# Side chains at the interface of a minibinder and a bacterial YdhG-like protein

The target is a bacterial YdhG-like domain-containing protein: MLNTKYKTIDAFIRVFPKDIQGKLGLLRRAIRKAAPGASEAISYGIPTFKLGGNLVHFAAYKNHIGFYPGSAAIRMFKKEFAKYKTSKGTVQFPLDKPLPLALVAKIVKRRVKENQGKN

The starting design is a 65-residue minibinder: MSEEELEELEEEEELEEELDTFEDIKEEALEGIREGGEFSELYKNLYNAAKERVRVLRRRLRRFQ

Structure prediction before any mutation:
Amino acid sequence: MLNTKYKTIDAFIRVFPKDIQGKLGLLRRAIRKAAPGASEAISYGIPTFKLGGNLVHFAAYKNHIGFYPGSAAIRMFKKEFAKYKTSKGTVQFPLDKPLPLALVAKIVKRRVKENQGKN
Amino acid sequence: MSEEELEELEEEEELEEELDTFEDIKEEALEGIREGGEFSELYKNLYNAAKERVRVLRRRLRRFQ
């Protein structure tokens, strides 16, 4: 069941307080720059980038942003994520700390190559 | 391994990665619900969507068992 209140990533972002909106905007721009061929969607209630399938998802919570680059990416970048809370398919970026936008870009570029079959 | 067998492995891996993701989202949304606050309705919606996605993914993965 999809939540139809949010048809775009812009609409999703606007429901949050302005400080969270700012951080979500930085994350969105970093992903878009790293994946210029990707499209934006709301899939399964959350912001999603697509390029030959799902590329990455993200969402916001009370105290963190959830970034969902795929469980293989979480395993591959385990050392780079050492200071963040992780689960099988998740890395959590605390809202009271700067986002690691360069790391996000690196991960997204890897995901682009995987989806395009160039690896 | 045949091209068909490789495609099935890739499909299974993609479904497993999505399942890992949405199991995590489901748990994060549930934590948001338990904490309460002004975004409770958002977290309930995320939880329900993630729960449904998990059910769909588990059903699709059964064909590979």
């Amino acid at each position: 069941m999809l939540n139809t209140k949010y048809k775009t990533i812009d609409a999703f972002i606007r429901v949050f307080p302005k400080d969270i909106q700012g951080k979500l905007g930085l994350l969105r721009r970093a992903i878009r720059k790293a994946a210029p061929g990707a499209s934006e969607a709301i899939s399964y209630g959350i912001p999603t980038f697509k390029l030959g399938g799902n590329l990455v998802h993200f969402a916001a919570y009370k105290n963190h942003i959830g970034f969902y680059p795929g469980s293989a990416a979480i395993r591959m970048f385990k050392k780079e994520f050492a200071k963040y809370k992780t689960s099988k398919g998740t890395v959590q970026f605390p809202l009271d700390k700067p986002l690691p936008l360069a790391l996000v870009a690196k991960i997204v570029k890897r995901r682009v190559k995987e989806n395009q079959g160039k690896n | 391994m045949s091209e068909e067998e490789l495609e099935e492995l890739e499909e299974e891996e993609e479904l497993e990665e999505e399942l890992d993701t949405f199991e995590d989202i489901k748990e994060e949304a549930l934590e948001g619900i338990r904490e309460g606050g002004e975004f409770s309705e958002l977290y309930k919606n995320l939880y329900n969507a993630a729960k449904e996605r998990v059910r769909v993914l588990r059903r699709r993965l059964r064909r590979f068992q």

The binder meets the site with two helices. The first crosses the target's strand residues Ile46, His57, His64, Tyr68 and Gln92 and reaches the loop around Gly89. The second lies against the target's Phe16, Tyr44 and Tyr61.

All structures and binding outcomes here are computed rather than measured. Each candidate makes one change to the current lead, the best design so far.

## The second helix and the acidic residues of the first

The first candidate puts leucine in place of Glu52, a second-helix residue with no steady hold on the target. With this change, the binder is predicted to bind less strongly. The leucine finds no lasting partner either, though binder Leu46 now touches the target's Ile46. The contacts do not explain the loss.

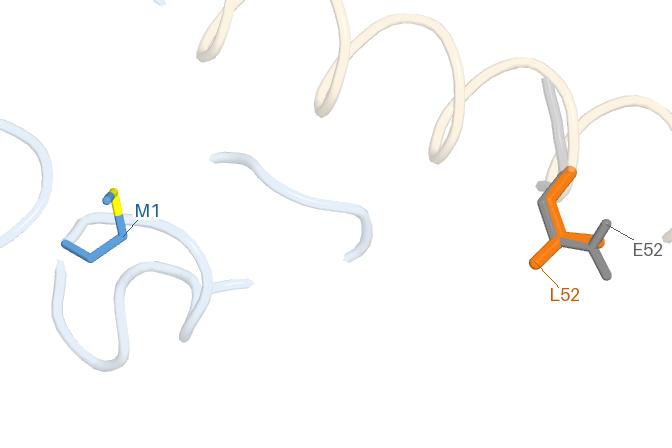
Leucine (orange) in place of binder Glu52 (gray), with the target's Met1 in blue. Here and below, any dashes link polar atoms that lie close in one sampled model; the text follows the consensus of the predictions, so the two can differ.

On the first helix, Asp24 hydrogen-bonds to the target's backbone at Lys88 and Gly89 and rests against Thr90. With histidine in place of Asp24, the binder shows a computed loss in affinity. The ring touches the target's Ser87 and Thr90 but makes neither backbone bond. A compact carboxylate, good at accepting bonds from backbone NH groups, probably suits this loop better.

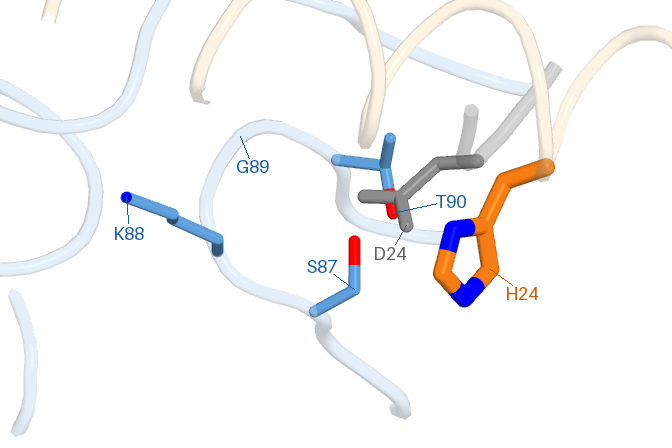
Histidine in place of binder Asp24, with target residues Ser87 through Thr90.

Next comes lysine in place of Arg53, a second-helix residue that lies against the target's Tyr44 and hydrogen-bonds to it. Judged against the current lead, the change weakens predicted binding. Lysine keeps the positive charge and still touches the tyrosine, so the missing hydrogen bond may be the cost.

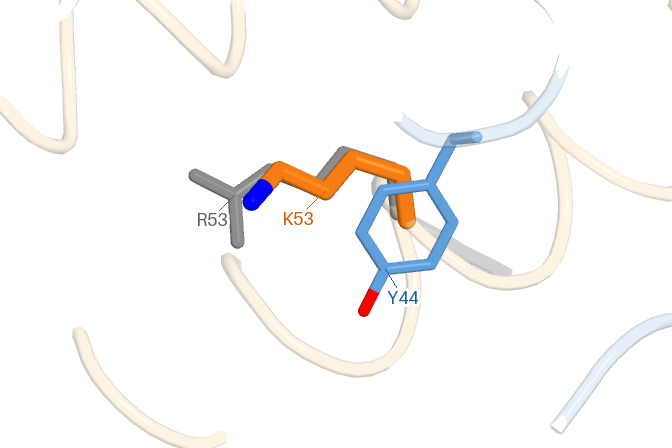
Lysine in place of binder Arg53, with the target's Tyr44.

Serine in place of Asp24 shortens the side chain that holds the target's Lys88 and Gly89 backbone. This change is predicted to be detrimental to binding. Serine bonds to the target's Ser87 and Gly89 and still touches Thr90, but the Lys88 bond is gone. A neutral hydroxyl seems only a partial substitute for the carboxylate.

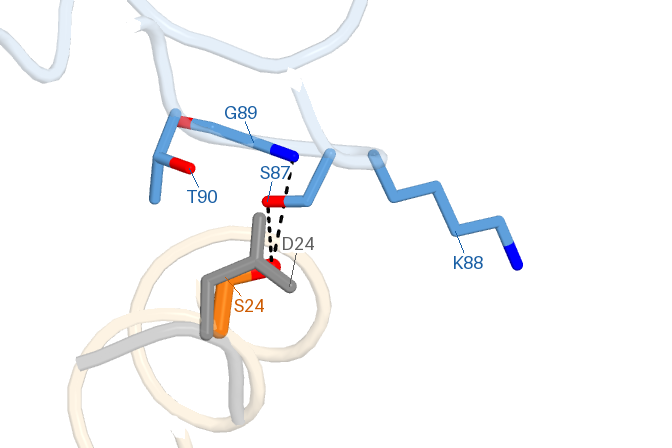
Serine in place of binder Asp24, with the target's Ser87, Lys88, Gly89 and Thr90.

Glu18, on the binder's first helix, hydrogen-bonds to the target's Asn54 and His57. If the binder carries leucine in place of Glu18, it is expected to bind far less strongly. The modelled arrangement is too uncertain to read contacts from, but leucine's side chain cannot form either bond, which is a plausible cause.

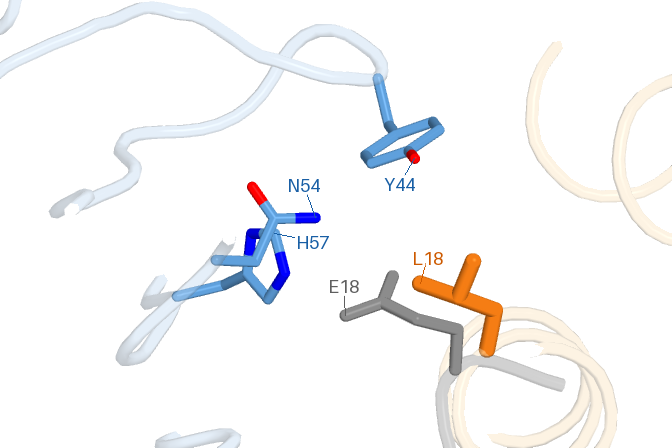
Leucine in place of binder Glu18, with the target's Tyr44, Asn54 and His57.

Further along that helix, Glu28 sits against the target's Tyr61 and Tyr68 and hydrogen-bonds to His64, Tyr68 and Gln92. With tyrosine in place of Glu28, modelled affinity falls sharply. The new ring touches the target's Tyr61, His64 and Gln92 but bonds only to Gln92, while binder Asp20 lets go of target Ser71. One bulky phenol apparently cannot serve several polar partners as a carboxylate does, and a new salt bridge from binder Glu35 to target Lys62 does not compensate.

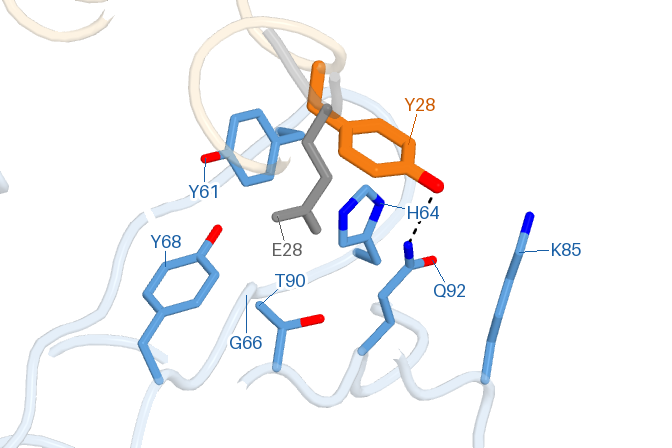
Tyrosine in place of binder Glu28, with target residues including Tyr61, His64, Tyr68 and Gln92.

Asparagine in place of Arg53 offers the target's Tyr44 a shorter, neutral partner. Compared with the current lead, it gives greatly diminished predicted binding. Asparagine still touches that tyrosine but now bonds to its backbone. A polar amide held close to the helix may sit poorly beside the ring, although the contacts do not account for so large a drop.

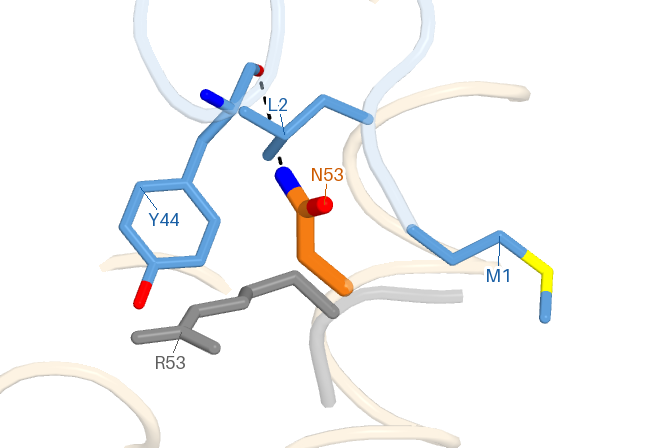
Asparagine in place of binder Arg53, with the target's Met1, Leu2 and Tyr44.

Glutamine in place of Asp24 brings a longer amide to the position that bonds to the target's Lys88 and Gly89. The change is predicted to harm binding. Glutamine retains only the contact with target Thr90. All three replacements for Asp24 give up the negative charge and the bond to the target's Lys88 backbone, suggesting that one or both matter.

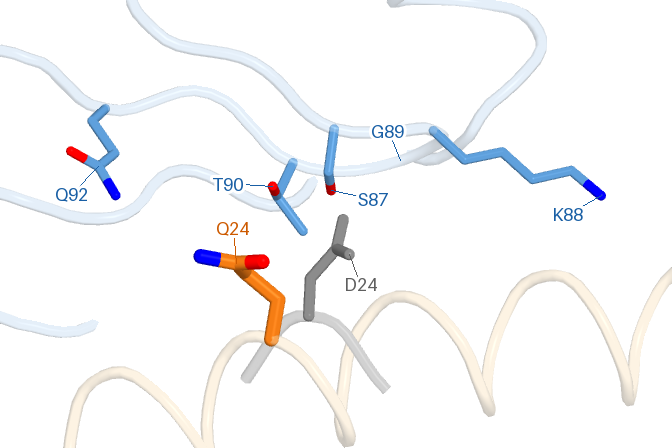
Glutamine in place of binder Asp24, with the target's Ser87 through Thr90 and Gln92.

One turn away, binder Asp20 touches the target's Ser71 and Lys88 and hydrogen-bonds to the serine. Given glutamate in place of Asp20, the binder is expected to bind about as strongly as before. Glutamate preserves those contacts, which probably explains the tolerance, and adds a salt bridge to target Arg75 without evident benefit. The starting design remains the current lead.

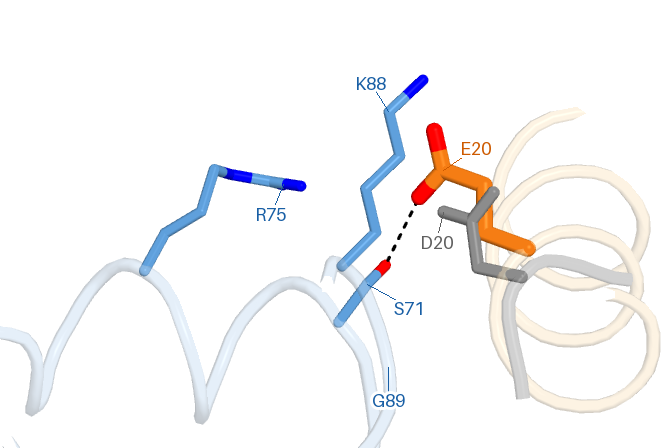
Glutamate in place of binder Asp20, with the target's Ser71, Arg75, Lys88 and Gly89.

## The outskirts of the site and the patch around target Tyr44

Glu7 lies early in the binder's first helix and has no steady target contact. With arginine in place of Glu7, the binder shows a predicted gain in affinity, and this candidate becomes the current lead. Arginine has no steady partner either. Elsewhere, binder Phe39 trades target Pro17 for Tyr61, binder Asn45 bonds to target Thr4, and binder Leu42 leaves target Tyr6. A positive charge may ease repulsion in this glutamate-rich helix, but no direct contact explains the gain.

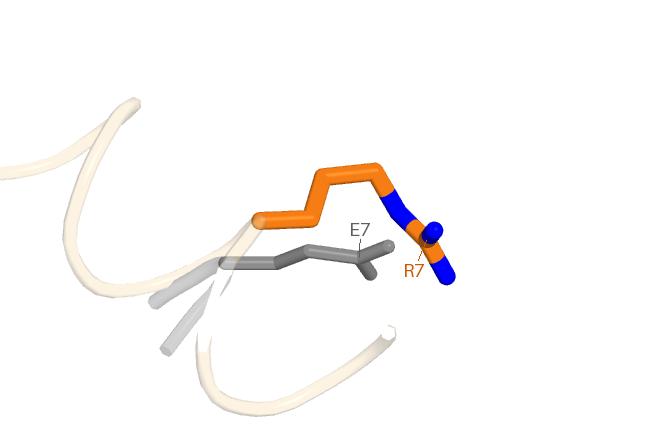
Arginine in place of binder Glu7, with no target residue near enough to draw.

With Arg7 carried forward, alanine in place of Arg53 trims the side chain that touches and bonds to the target's Tyr44. Judged against the current lead, this improves predicted binding, and the candidate takes over as lead. Alanine still touches the tyrosine. Binder Glu17 gains bonds to the target's backbone at Ser71 and Ala72, and binder Glu18 settles against target His57, though the contact with target Thr4 disappears.

The hydrogen bond to the tyrosine is therefore dispensable in this design. Perhaps it offsets the cost of accommodating a long arginine, an offset lysine lacks, while a small nonpolar methyl group lets the whole binder seat better.

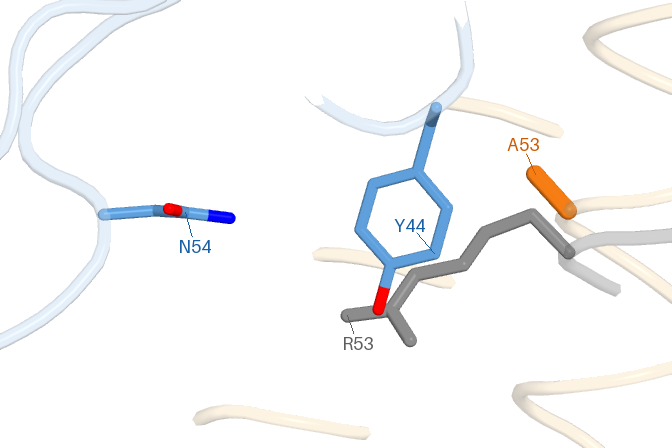
Alanine in place of binder Arg53, with the target's Tyr44 and Asn54.

The current lead now carries Arg7 and Ala53. Threonine in place of Glu18 shortens its link to the target's Asn54 and His57, and is predicted to be detrimental. Threonine touches target Tyr44 and makes neither of the glutamate's bonds, and binder Glu17 loses its backbone bonds too. Taken with the leucine result, this suggests that the position needs both polarity and reach.

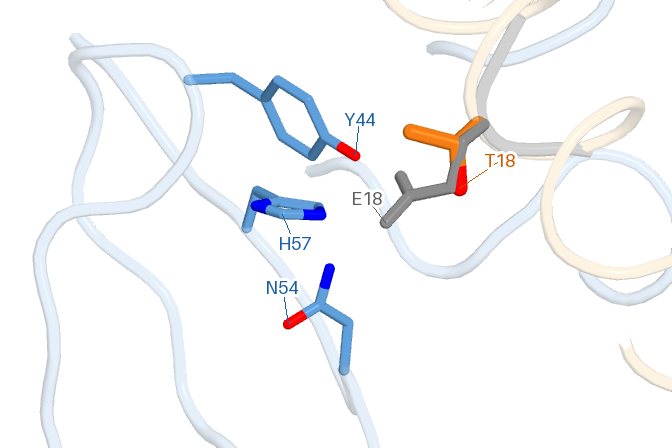
Threonine in place of binder Glu18, with the target's Tyr44, Asn54 and His57.

On the second helix, Asn45 now touches the target's Leu2. If the binder has glutamine in place of Asn45, it is expected to bind about equally well. The longer amide exchanges that contact for a hydrogen bond to target Tyr6, apparently an even trade. The current lead keeps asparagine.

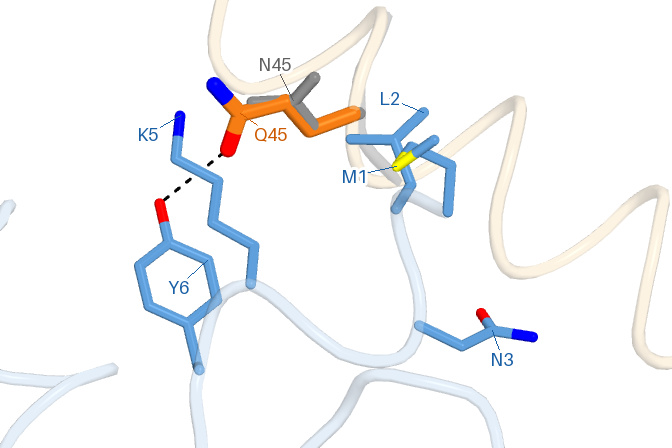
Glutamine in place of binder Asn45, with target residues including Leu2 and Tyr6.

## The target's tyrosines and flanking lysines

Ile25, on the binder's first helix, rests against the target's Tyr68. With leucine in place of Ile25, the binder shows a large loss in computed affinity. Leucine reaches both Tyr68 and Ile46 on the target, yet binder Glu17 loses its hold on target Ser71 and Ala72. Moving the side chain's branch point may shift the helix enough to disturb bonds two turns away.

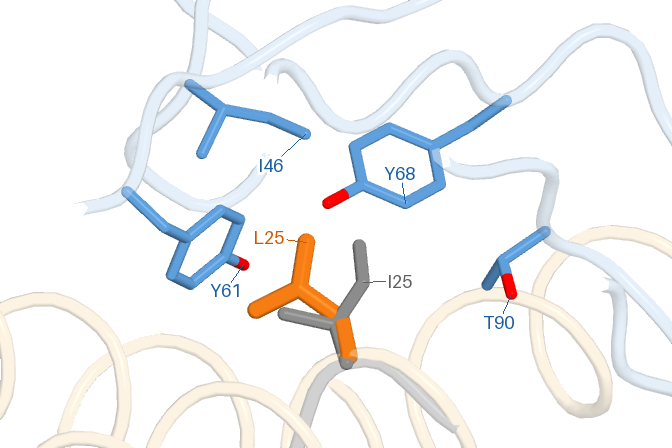
Leucine in place of binder Ile25, with the target's Ile46, Tyr61, Tyr68 and Thr90.

Phenylalanine in place of Ala53 sets an aromatic ring where a methyl group meets the target's Tyr44. Relative to the current lead, predicted binding is much diminished. The ring touches the same tyrosine, and some contacts form elsewhere, but binder Glu17 loses its bond to target Ser71 and binder Glu10 leaves target Lys118. The bulk probably undoes the seating that alanine allows.

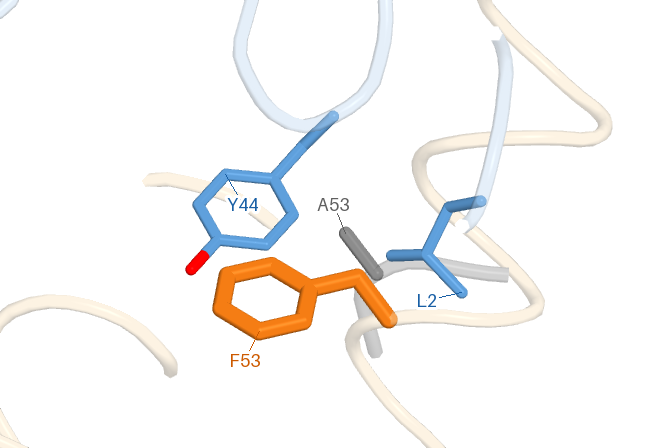
Phenylalanine in place of binder Ala53, with the target's Leu2 and Tyr44.

Glu14, on the first helix, forms a salt bridge with the target's Lys118. Isoleucine in place of Glu14 is predicted to be roughly neutral for binding, and is not carried forward. Isoleucine makes no steady target contact, so the bridge seems to contribute little, as is common for ion pairs near a chain's end.

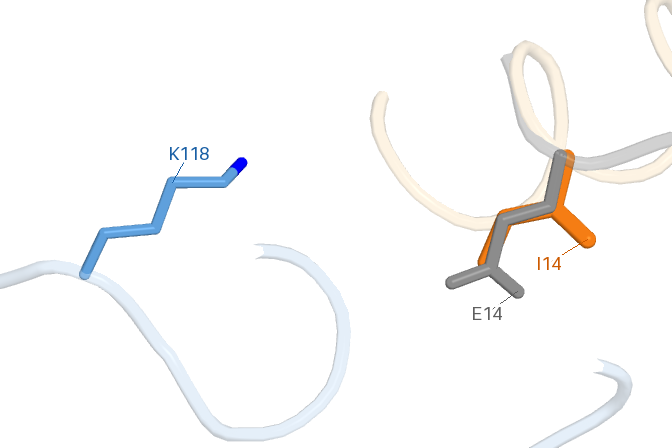
Isoleucine in place of binder Glu14, with the target's Lys118.

In the current lead, Asp20 hydrogen-bonds to the target's Ser71 and forms a salt bridge with its Lys88. With asparagine in place of Asp20, the binder is expected to bind less strongly. Asparagine still touches the lysine but loses both the bond and the bridge, and binder Thr21 loses its bond to target Gly89. Since glutamate is tolerated here, charge appears to matter more than length.

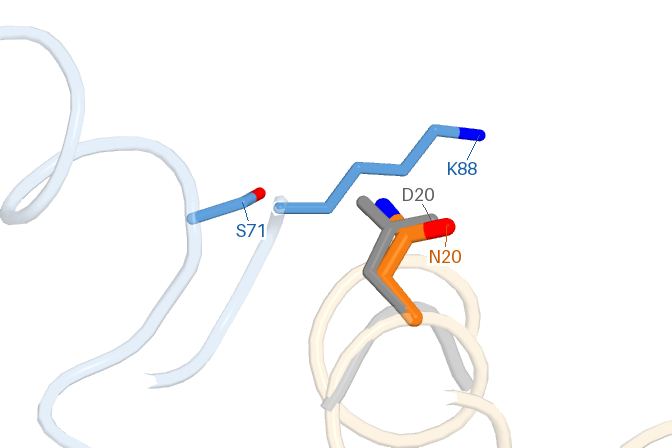
Asparagine in place of binder Asp20, with the target's Ser71 and Lys88.

Next door, binder Thr21 lies against the target's Tyr68 and bonds to the backbone of its Gly89. With lysine in place of Thr21, modelled affinity drops far below the current lead's. Lysine touches the target's His57 and Tyr68 but lacks the backbone bond, and binder Glu18 no longer nestles against that histidine. A long, charged side chain likely crowds a space that suits threonine.

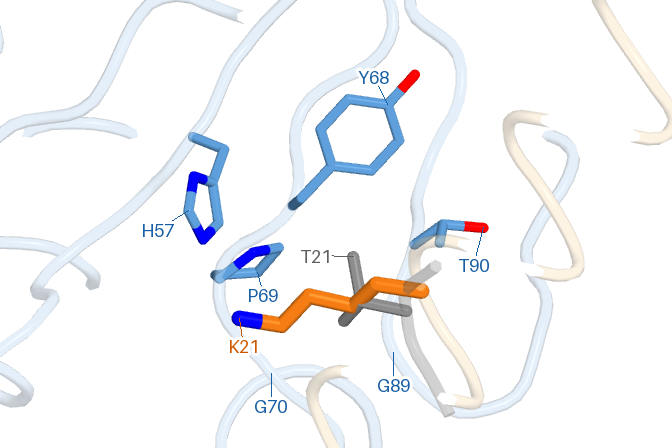
Lysine in place of binder Thr21, with target residues including His57, Tyr68 and Gly89.

## The interface as a whole

The best design has arginine in place of Glu7 and alanine in place of Arg53, and is predicted to bind far better than the starting design.

Its sequence is: MSEEELRELEEEEELEEELDTFEDIKEEALEGIREGGEFSELYKNLYNAAKEAVRVLRRRLRRFQ

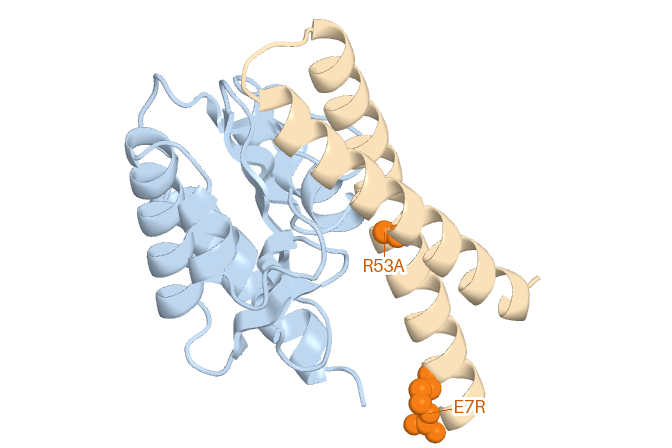
The final complex, with the target in pale blue, the binder in pale orange, and binder Arg7 and Ala53 as orange spheres.

The predictions favor a first helix with well-placed carboxylates. Binder Glu18 reaches the target's Asn54 and His57, binder Asp24 grips the target's backbone at Lys88 and Gly89, and binder Glu28 bonds to the target's His64 and Gln92. Binder position 20 accepts either aspartate or glutamate. Against the target's Tyr68, the beta-branched Thr21 and Ile25 of the binder are strongly preferred to the replacements tried.

On the second helix, the predictions favor a small alanine at position 53, facing the target's Tyr44. Away from the site, they prefer arginine to glutamate at binder position 7, while positions 14 and 45 show some latitude. The binder's Phe22, Phe39, Leu42 and Tyr43 supply nonpolar contact, though their importance is untested.

The changes to avoid, by these predictions, are removing the central acids and adding bulk at binder positions 21, 28 or 53. An extra contact is no guarantee of improvement, particularly when hydrogen bonds are lost elsewhere along the interface.